Scientist: What is the arginine that closes the Lys-Arg-Arg-Arg run in this target, archaeal ribosomal protein eL14?

Colleague: It sits on a strand, in a positively charged patch beside exposed hydrophobic side chains. The structures we discuss are models, and every binding outcome is predicted from them rather than measured.

Scientist: The target sequence is MSAIEIGRVCVKTKGREAGKRCVVVDIIDKNFVIASGPKELTGIKRRRVNINHLEPTEEKINIKRNTTDEEIRELLEKEEKKT

The starting nanobody, numbered sequentially along its chain, is QVKLQESGGGLVQPGGSLRLSCASSVPLSNFDDLGWYRQAPGKQRELVAGIDDDGYTDYADSVKGRFTISRDDAKNTVFLQMNSLTTEDTAVYYCNALKLERGRLVDYWGQGTQVTVSS

Here is the predicted structure of the unmutated complex.
Amino acid sequence: MSAIEIGRVCVKTKGREAGKRCVVVDIIDKNFVIASGPKELTGIKRRRVNINHLEPTEEKINIKRNTTDEEIRELLEKEEKKT
Amino acid sequence: QVKLQESGGGLVQPGGSLRLSCASSVPLSNFDDLGWYRQAPGKQRELVAGIDDDGYTDYADSVKGRFTISRDDAKNTVFLQMNSLTTEDTAVYYCNALKLERGRLVDYWGQGTQVTVSS
């Protein structure tokens, strides 16, 4: 069972970006996070997202809060190559 | 150089309304997201309303249906219309802007305006 936390890969469930993958990069409060695709990988720009509009996956990457999109991209590409 | 200044706070009776304003020293289009946070004594600061550069709005469940965020790009101003206020809405309200800089979001904050709901 996967929790919404920093580094969690999620799928957006609402909005024009529904169905696309993103990574939780910061927690604002119990209702909102900051998430990024990053944009160059999934099209999802780093922005504020309602937690109820995210479905967590089993995938998690090890990042610091508010790390850069470039670092996220590098980690996600590394995970992709392992599979 | 970015300056955000809130106004419109004050004392109001339960069931009343207030409209908060946040004036920006730069065009609102410079930001990727705009929002209102609040912090009540002894509580953590929480986001109550956000509006992004596409005009999409979202609200905390506790204020949904009662509060409305809007923006006026010509006046460089963000608004929060607060209706049907209760004592639980008493807090300092802060304007926040987010700007993507070098791959991460950077926060800009106003100084806050006090809203007090009391009979």

How do they meet?

Colleague: Aspartates in the nanobody's CDR1 and CDR2 pair with target Arg16, Lys45, Arg47 and Arg48. CDR3 lies against target Arg46, while framework residues cover target Ile28 and Phe32.

Scientist: What does Leu34→Arg in the nanobody's CDR1 do?

Colleague: It ranks worse than the starting design. Leu34 has a backbone hydrogen bond to target Arg48, but the candidate has no reliable pose. This side chain usually points into the nanobody's core, where a charge could be disruptive.

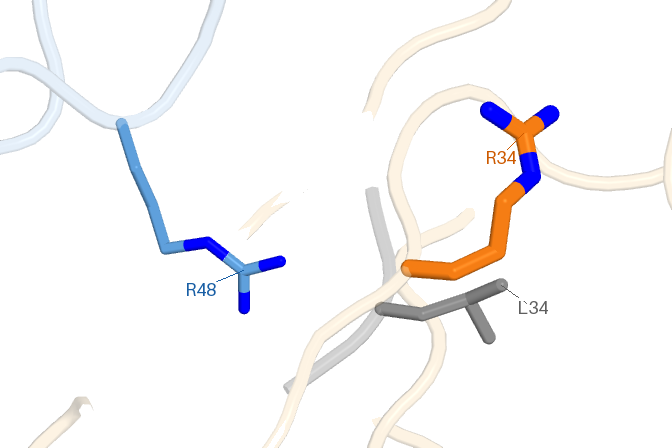
Leu34→Arg near target Arg48, with the old side chain gray, the new one orange and target residues blue. Each close-up shows one of several predicted models, with close polar atoms joined by dashes; a bond that most other predictions lack is treated as absent in the text.

Scientist: And Asp53→Tyr in CDR2?

Colleague: Predicted affinity is lower. Asp53 forms salt bridges with target Lys45 and Arg47, which neutral tyrosine cannot replace. That may explain why the candidate cannot be placed confidently.

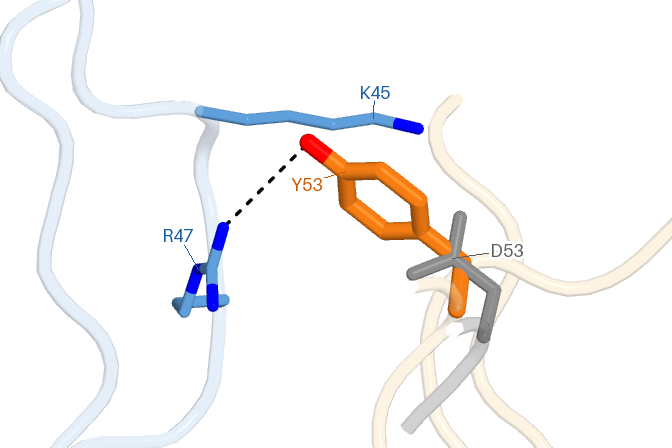
Asp53→Tyr with target Lys45 and Arg47.

Scientist: How about Asp33→Gln in CDR1?

Colleague: It is predicted to boost binding greatly and becomes the best design so far. Aspartate packs against target Arg48 and pairs with its charge. Glutamine lies against both Arg47 and Arg48 and hydrogen-bonds to the Arg48 backbone. Its longer reach and its amide, which can donate a hydrogen bond, seem to outweigh losing the salt bridge and nanobody Asn96's hydrogen bond to Arg48.

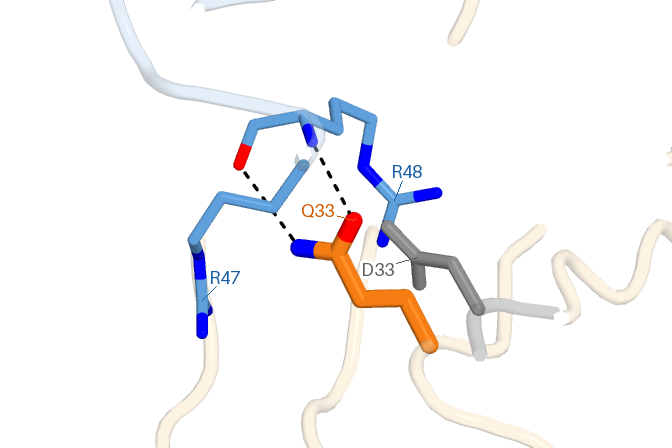
Asp33→Gln with target Arg47 and Arg48.

Scientist: With Gln33 carried forward, what about Leu105→Ile in CDR3?

Colleague: That ranks far worse. Leucine rests against target Ile34, Arg46 and Arg47, whereas isoleucine yields no dependable pose. Branching next to the backbone may fit poorly here.

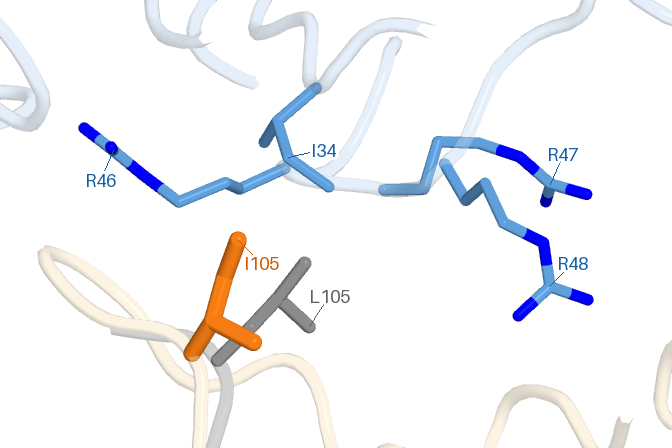
Leu105→Ile, laid onto the earlier design's pose, with target Ile34, Arg46, Arg47 and Arg48.

Scientist: Asn96→Gln, at the base of CDR3?

Colleague: The change is expected to hurt. Either amide only grazes target Arg48, but nanobody Leu98 loses its packing there, and nanobody Tyr56 loses a hydrogen bond to target His53. The extra length may unsettle the fit.

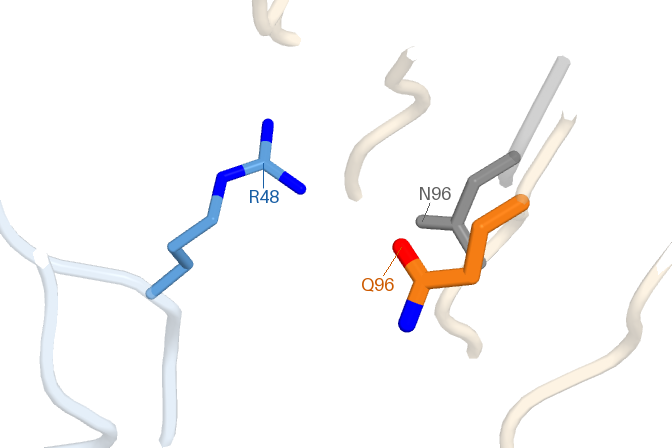
Asn96→Gln beside target Arg48.

Scientist: What happens with Leu98→Phe in CDR3?

Colleague: Predicted affinity is much lower. Leucine lies against target Arg48, and with phenylalanine no convincing complex emerges. The rigid ring may be too bulky.

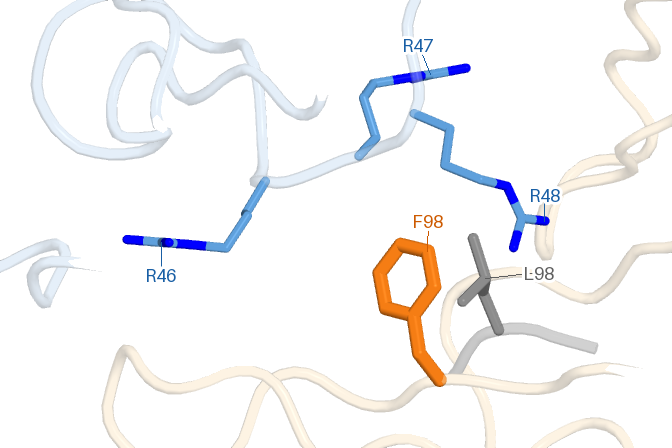
Leu98→Phe with target Arg46, Arg47 and Arg48.

Scientist: And Asn96→Tyr?

Colleague: It ranks far worse, and the pose becomes uncertain. Asparagine hardly reaches target Arg48, yet both larger replacements fare poorly, suggesting little spare room.

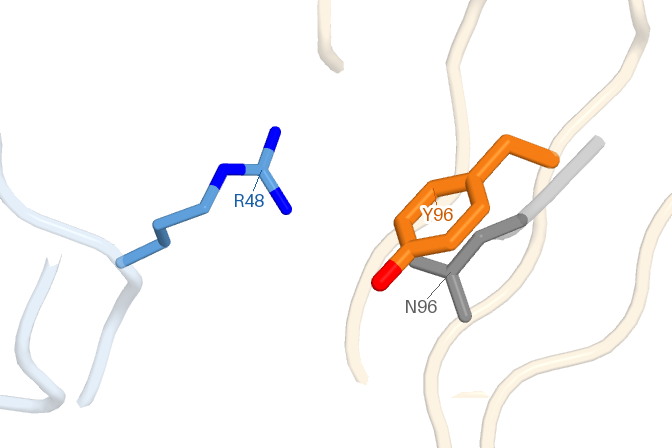
Asn96→Tyr beside target Arg48.

Scientist: What about Asp52→Glu in CDR2?

Colleague: It is predicted to diminish binding sharply. Glutamate keeps aspartate's salt bridge with target Arg47, while nanobody Tyr56 loses its bond to target His53. Those contacts scarcely explain so large a drop.

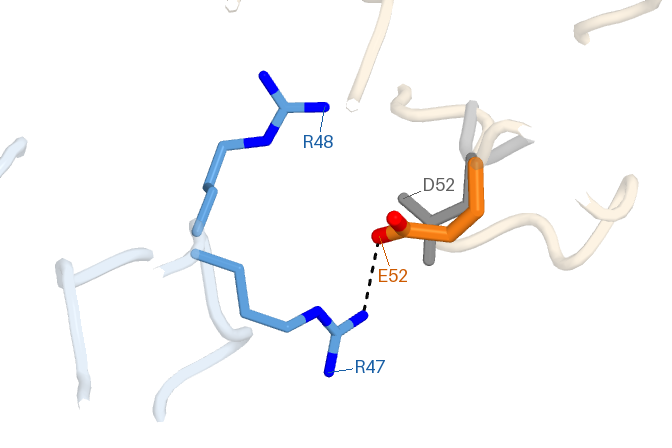
Asp52→Glu with target Arg47 and Arg48.

Scientist: How does Leu98→Ile fare?

Colleague: It is expected to hurt considerably. Both isomers pack against target Arg48, so the contacts offer no explanation, though leucine's particular shape may matter.

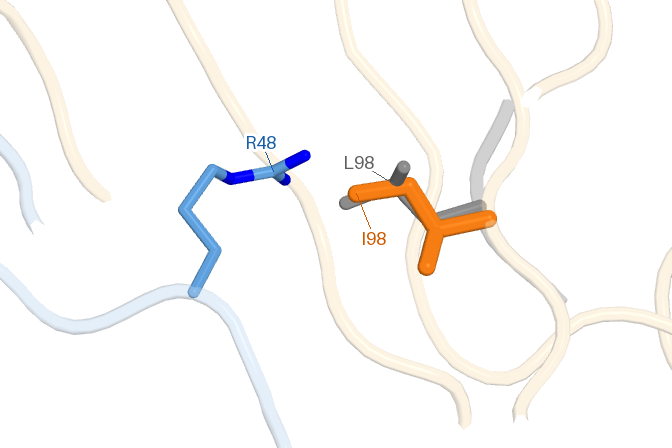
Leu98→Ile beside target Arg48.

Scientist: Asp58→Trp, in CDR2?

Colleague: This candidate ranks far worse. Aspartate nestles against target Phe32 and Asn50, hydrogen-bonding to the latter. Tryptophan gives no trustworthy pose, perhaps because its rings cannot fit there.

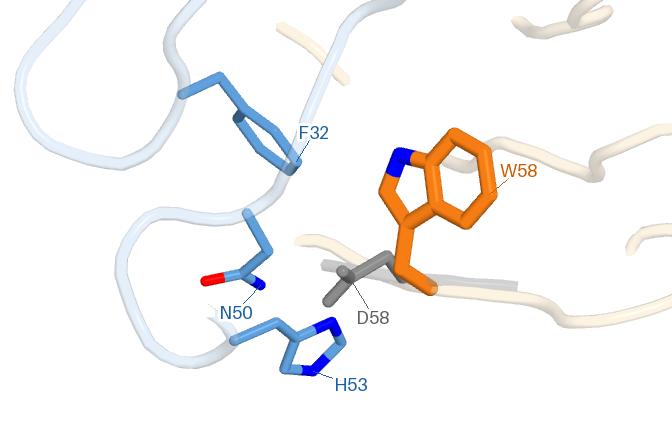
Asp58→Trp with target Phe32, Asn50 and His53.

Scientist: And Asp58→Thr?

Colleague: Predicted affinity is again much lower. Threonine only brushes target Phe32 and loses Asn50. Nanobody Asn96 regains its bond to target Arg48, but the Tyr56 bond to target His53 and Leu105's packing on target Arg47 disappear. With both replacements faring badly, aspartate's shape and charge seem to suit this spot.

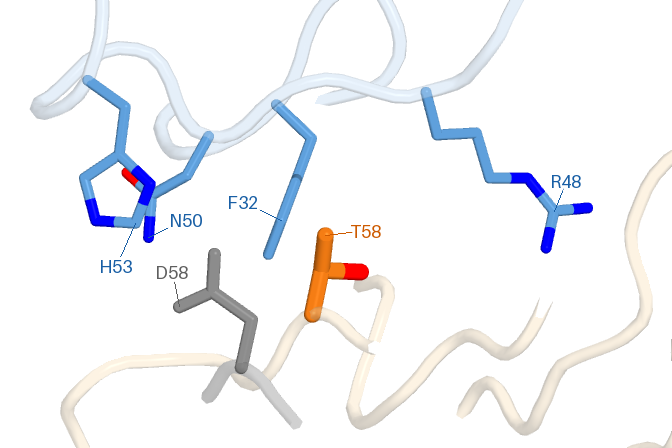
Asp58→Thr with target Phe32, Arg48, Asn50 and His53.

Scientist: What does Leu105→Glu do?

Colleague: It is predicted to diminish binding substantially. Glutamate keeps contact with target Ile34 and Arg46, adding a salt bridge to Arg46 and packing and a backbone hydrogen bond with Asn66. However, it approaches target Asp26, and like charges may repel. Nanobody Asp32, Tyr56 and Asp58 also lose their bonds to target Lys45, His53 and Asn50, respectively.

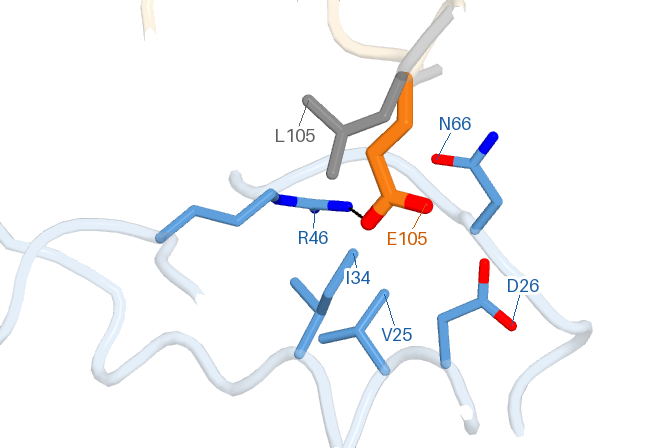
Leu105→Glu, with the old binder laid onto the new pose, among target Val25, Asp26, Ile34, Arg46 and Asn66.

Scientist: How about Asp52→Trp?

Colleague: It ranks far worse, with no credible pose. Tryptophan cannot form aspartate's salt bridge with target Arg47. Since glutamate also fares badly, size probably matters here.

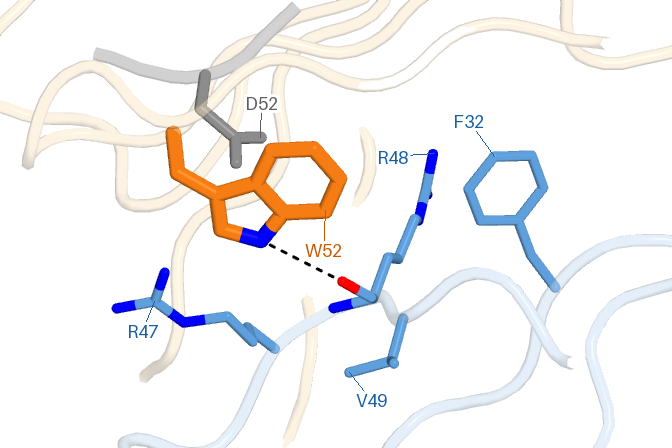
Asp52→Trp with target Phe32, Arg47, Arg48 and Val49.

Scientist: Asp54→Gly, in CDR2?

Colleague: Predicted affinity is about the same, so the best design so far stands. Glycine gives up the salt bridge with target Arg16 and makes no lasting contact, and nanobody Tyr56 loses its bond to target His53. Neither interaction appears essential.

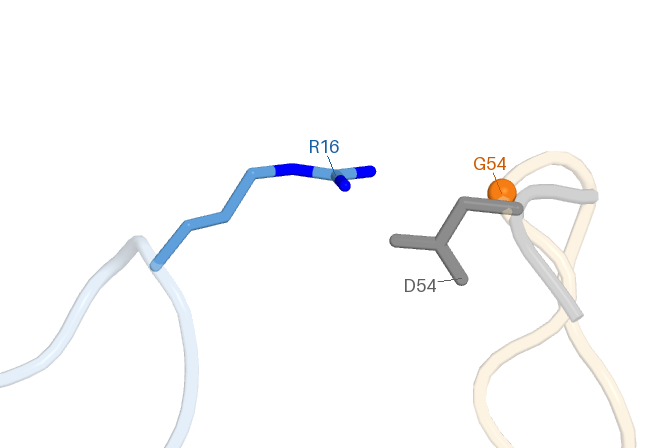
Asp54→Gly near target Arg16.

Scientist: And Leu100→Gln in CDR3?

Colleague: That is expected to hurt. Glutamine still lies along target Lys45 and Arg46 and adds a hydrogen bond to Asp69, but the Tyr56 bond to target His53 and Leu105's contact with target Arg47 go. Leucine may better suit the hydrocarbon stems of those basic side chains.

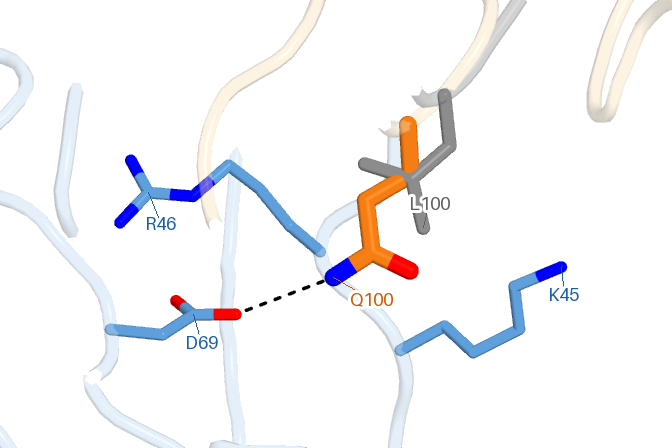
Leu100→Gln with target Lys45, Arg46 and Asp69.

Scientist: What about Leu98→Ala?

Colleague: It ranks worse. Alanine loses steady contact with target Arg48, and nanobody Leu105 comes away from target Arg47. Alanine, isoleucine and phenylalanine all trail leucine, suggesting that both reach and shape count.

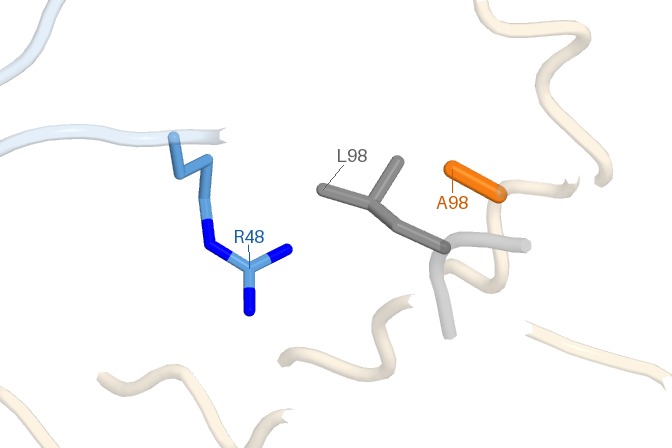
Leu98→Ala near target Arg48.

Scientist: Gln33→Trp?

Colleague: Predicted affinity is far lower. Glutamine fits against target Arg47 and Arg48 and bonds to the latter's backbone, whereas tryptophan leaves the pose unresolved. A slender, flexible amide probably suits this space better.

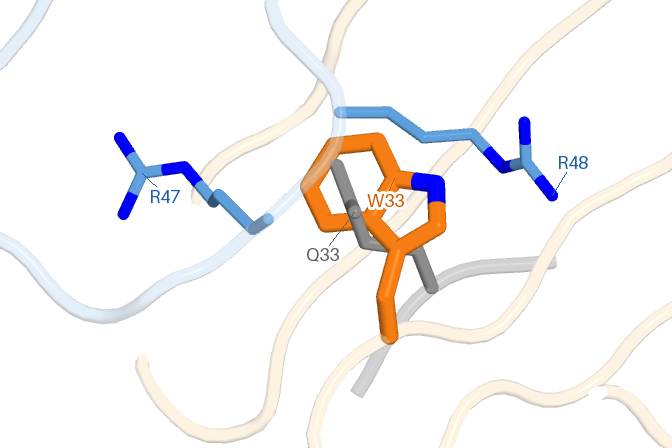
Gln33→Trp with target Arg47 and Arg48.

Scientist: What does Leu105→Asp do?

Colleague: It is expected to help and becomes the best design so far. Aspartate gives up target Ile34 and Arg47 but stays against Arg46, gaining a salt bridge there and a backbone hydrogen bond to Asn66. Nanobody Asp54 pairs with target Arg47, Asn96 bonds to target Arg48, and Arg104 rests on target Thr68. Asp32, Tyr56 and Asp58 lose the same bonds as with glutamate, so those losses cannot explain the difference. Aspartate may succeed by branching where leucine does, unlike isoleucine, while being too short to approach target Asp26.

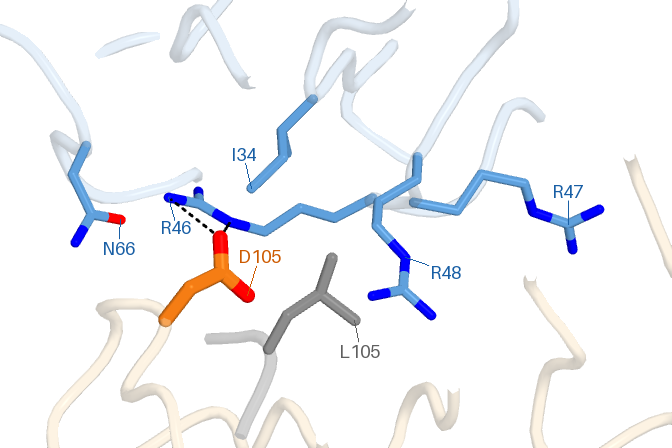
Leu105→Asp with target Ile34, Arg46, Arg47, Arg48 and Asn66.

Scientist: With Gln33 and Asp105 in place, how does Asp52→Glu fare?

Colleague: It ranks far worse here too. Glutamate keeps the salt bridge with target Arg47 and adds packing, but nanobody Asp54 loses its own bridge to that arginine. The longer side chain may disturb how the loop gathers around it.

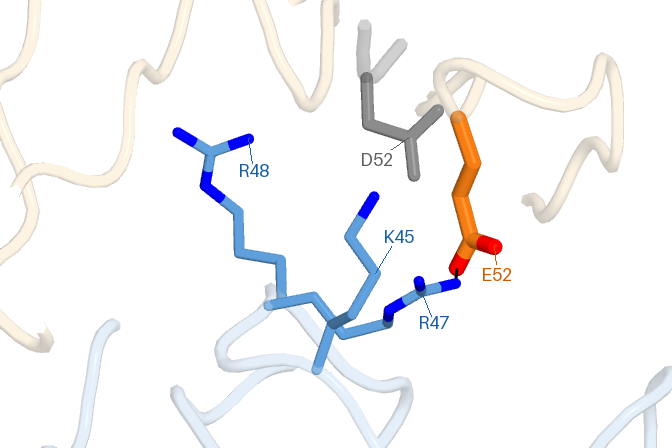
Asp52→Glu with target Lys45, Arg47 and Arg48.

Scientist: Which design is best overall?

Colleague: The one carrying Asp33→Gln and Leu105→Asp. It ranks far better than the start, with a moderately confident predicted interface. Its sequence is QVKLQESGGGLVQPGGSLRLSCASSVPLSNFDQLGWYRQAPGKQRELVAGIDDDGYTDYADSVKGRFTISRDDAKNTVFLQMNSLTTEDTAVYYCNALKLERGRDVDYWGQGTQVTVSS

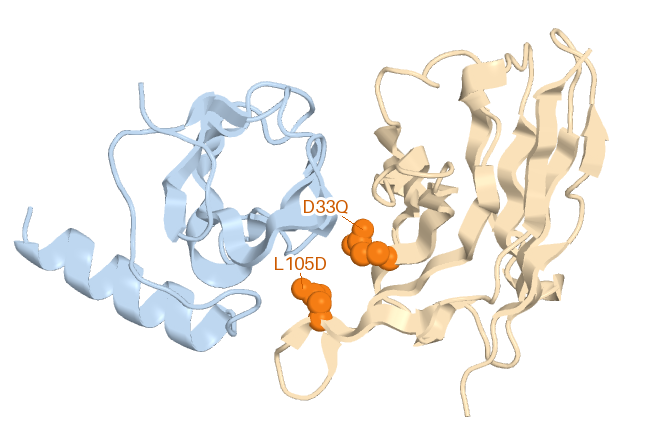
The final complex, with the target pale blue, the binder pale orange and side chains that differ from the start as orange spheres.

Scientist: So what does this target want from a binder?

Colleague: The predictions favor a close fit around target Lys45 through Arg48. On the nanobody, that means short acids: Asp52 for Arg47, Asp53 for Lys45 and Asp105 for Arg46. Position 33 prefers neutral glutamine, which in the final model lies against Arg47 without its earlier backbone bond. Leu98 and Leu100 cover target Arg48 and Arg46, while Leu34's backbone and the small Asn96 hydrogen-bond to Arg48. Nanobody Tyr37 covers target Ile28, and Leu47 and Asp58 meet target Phe32. Asp54 looks more dispensable, at least before Asp105 arrives.

The predictions argue against aromatic replacements at nanobody positions 33, 52, 53, 58, 96 and 98, arginine at 34, and an acid long enough to approach target Asp26. Even conservative swaps, leucine to isoleucine or aspartate to glutamate, are disfavored where tried, so side-chain length and shape need matching as carefully as charge.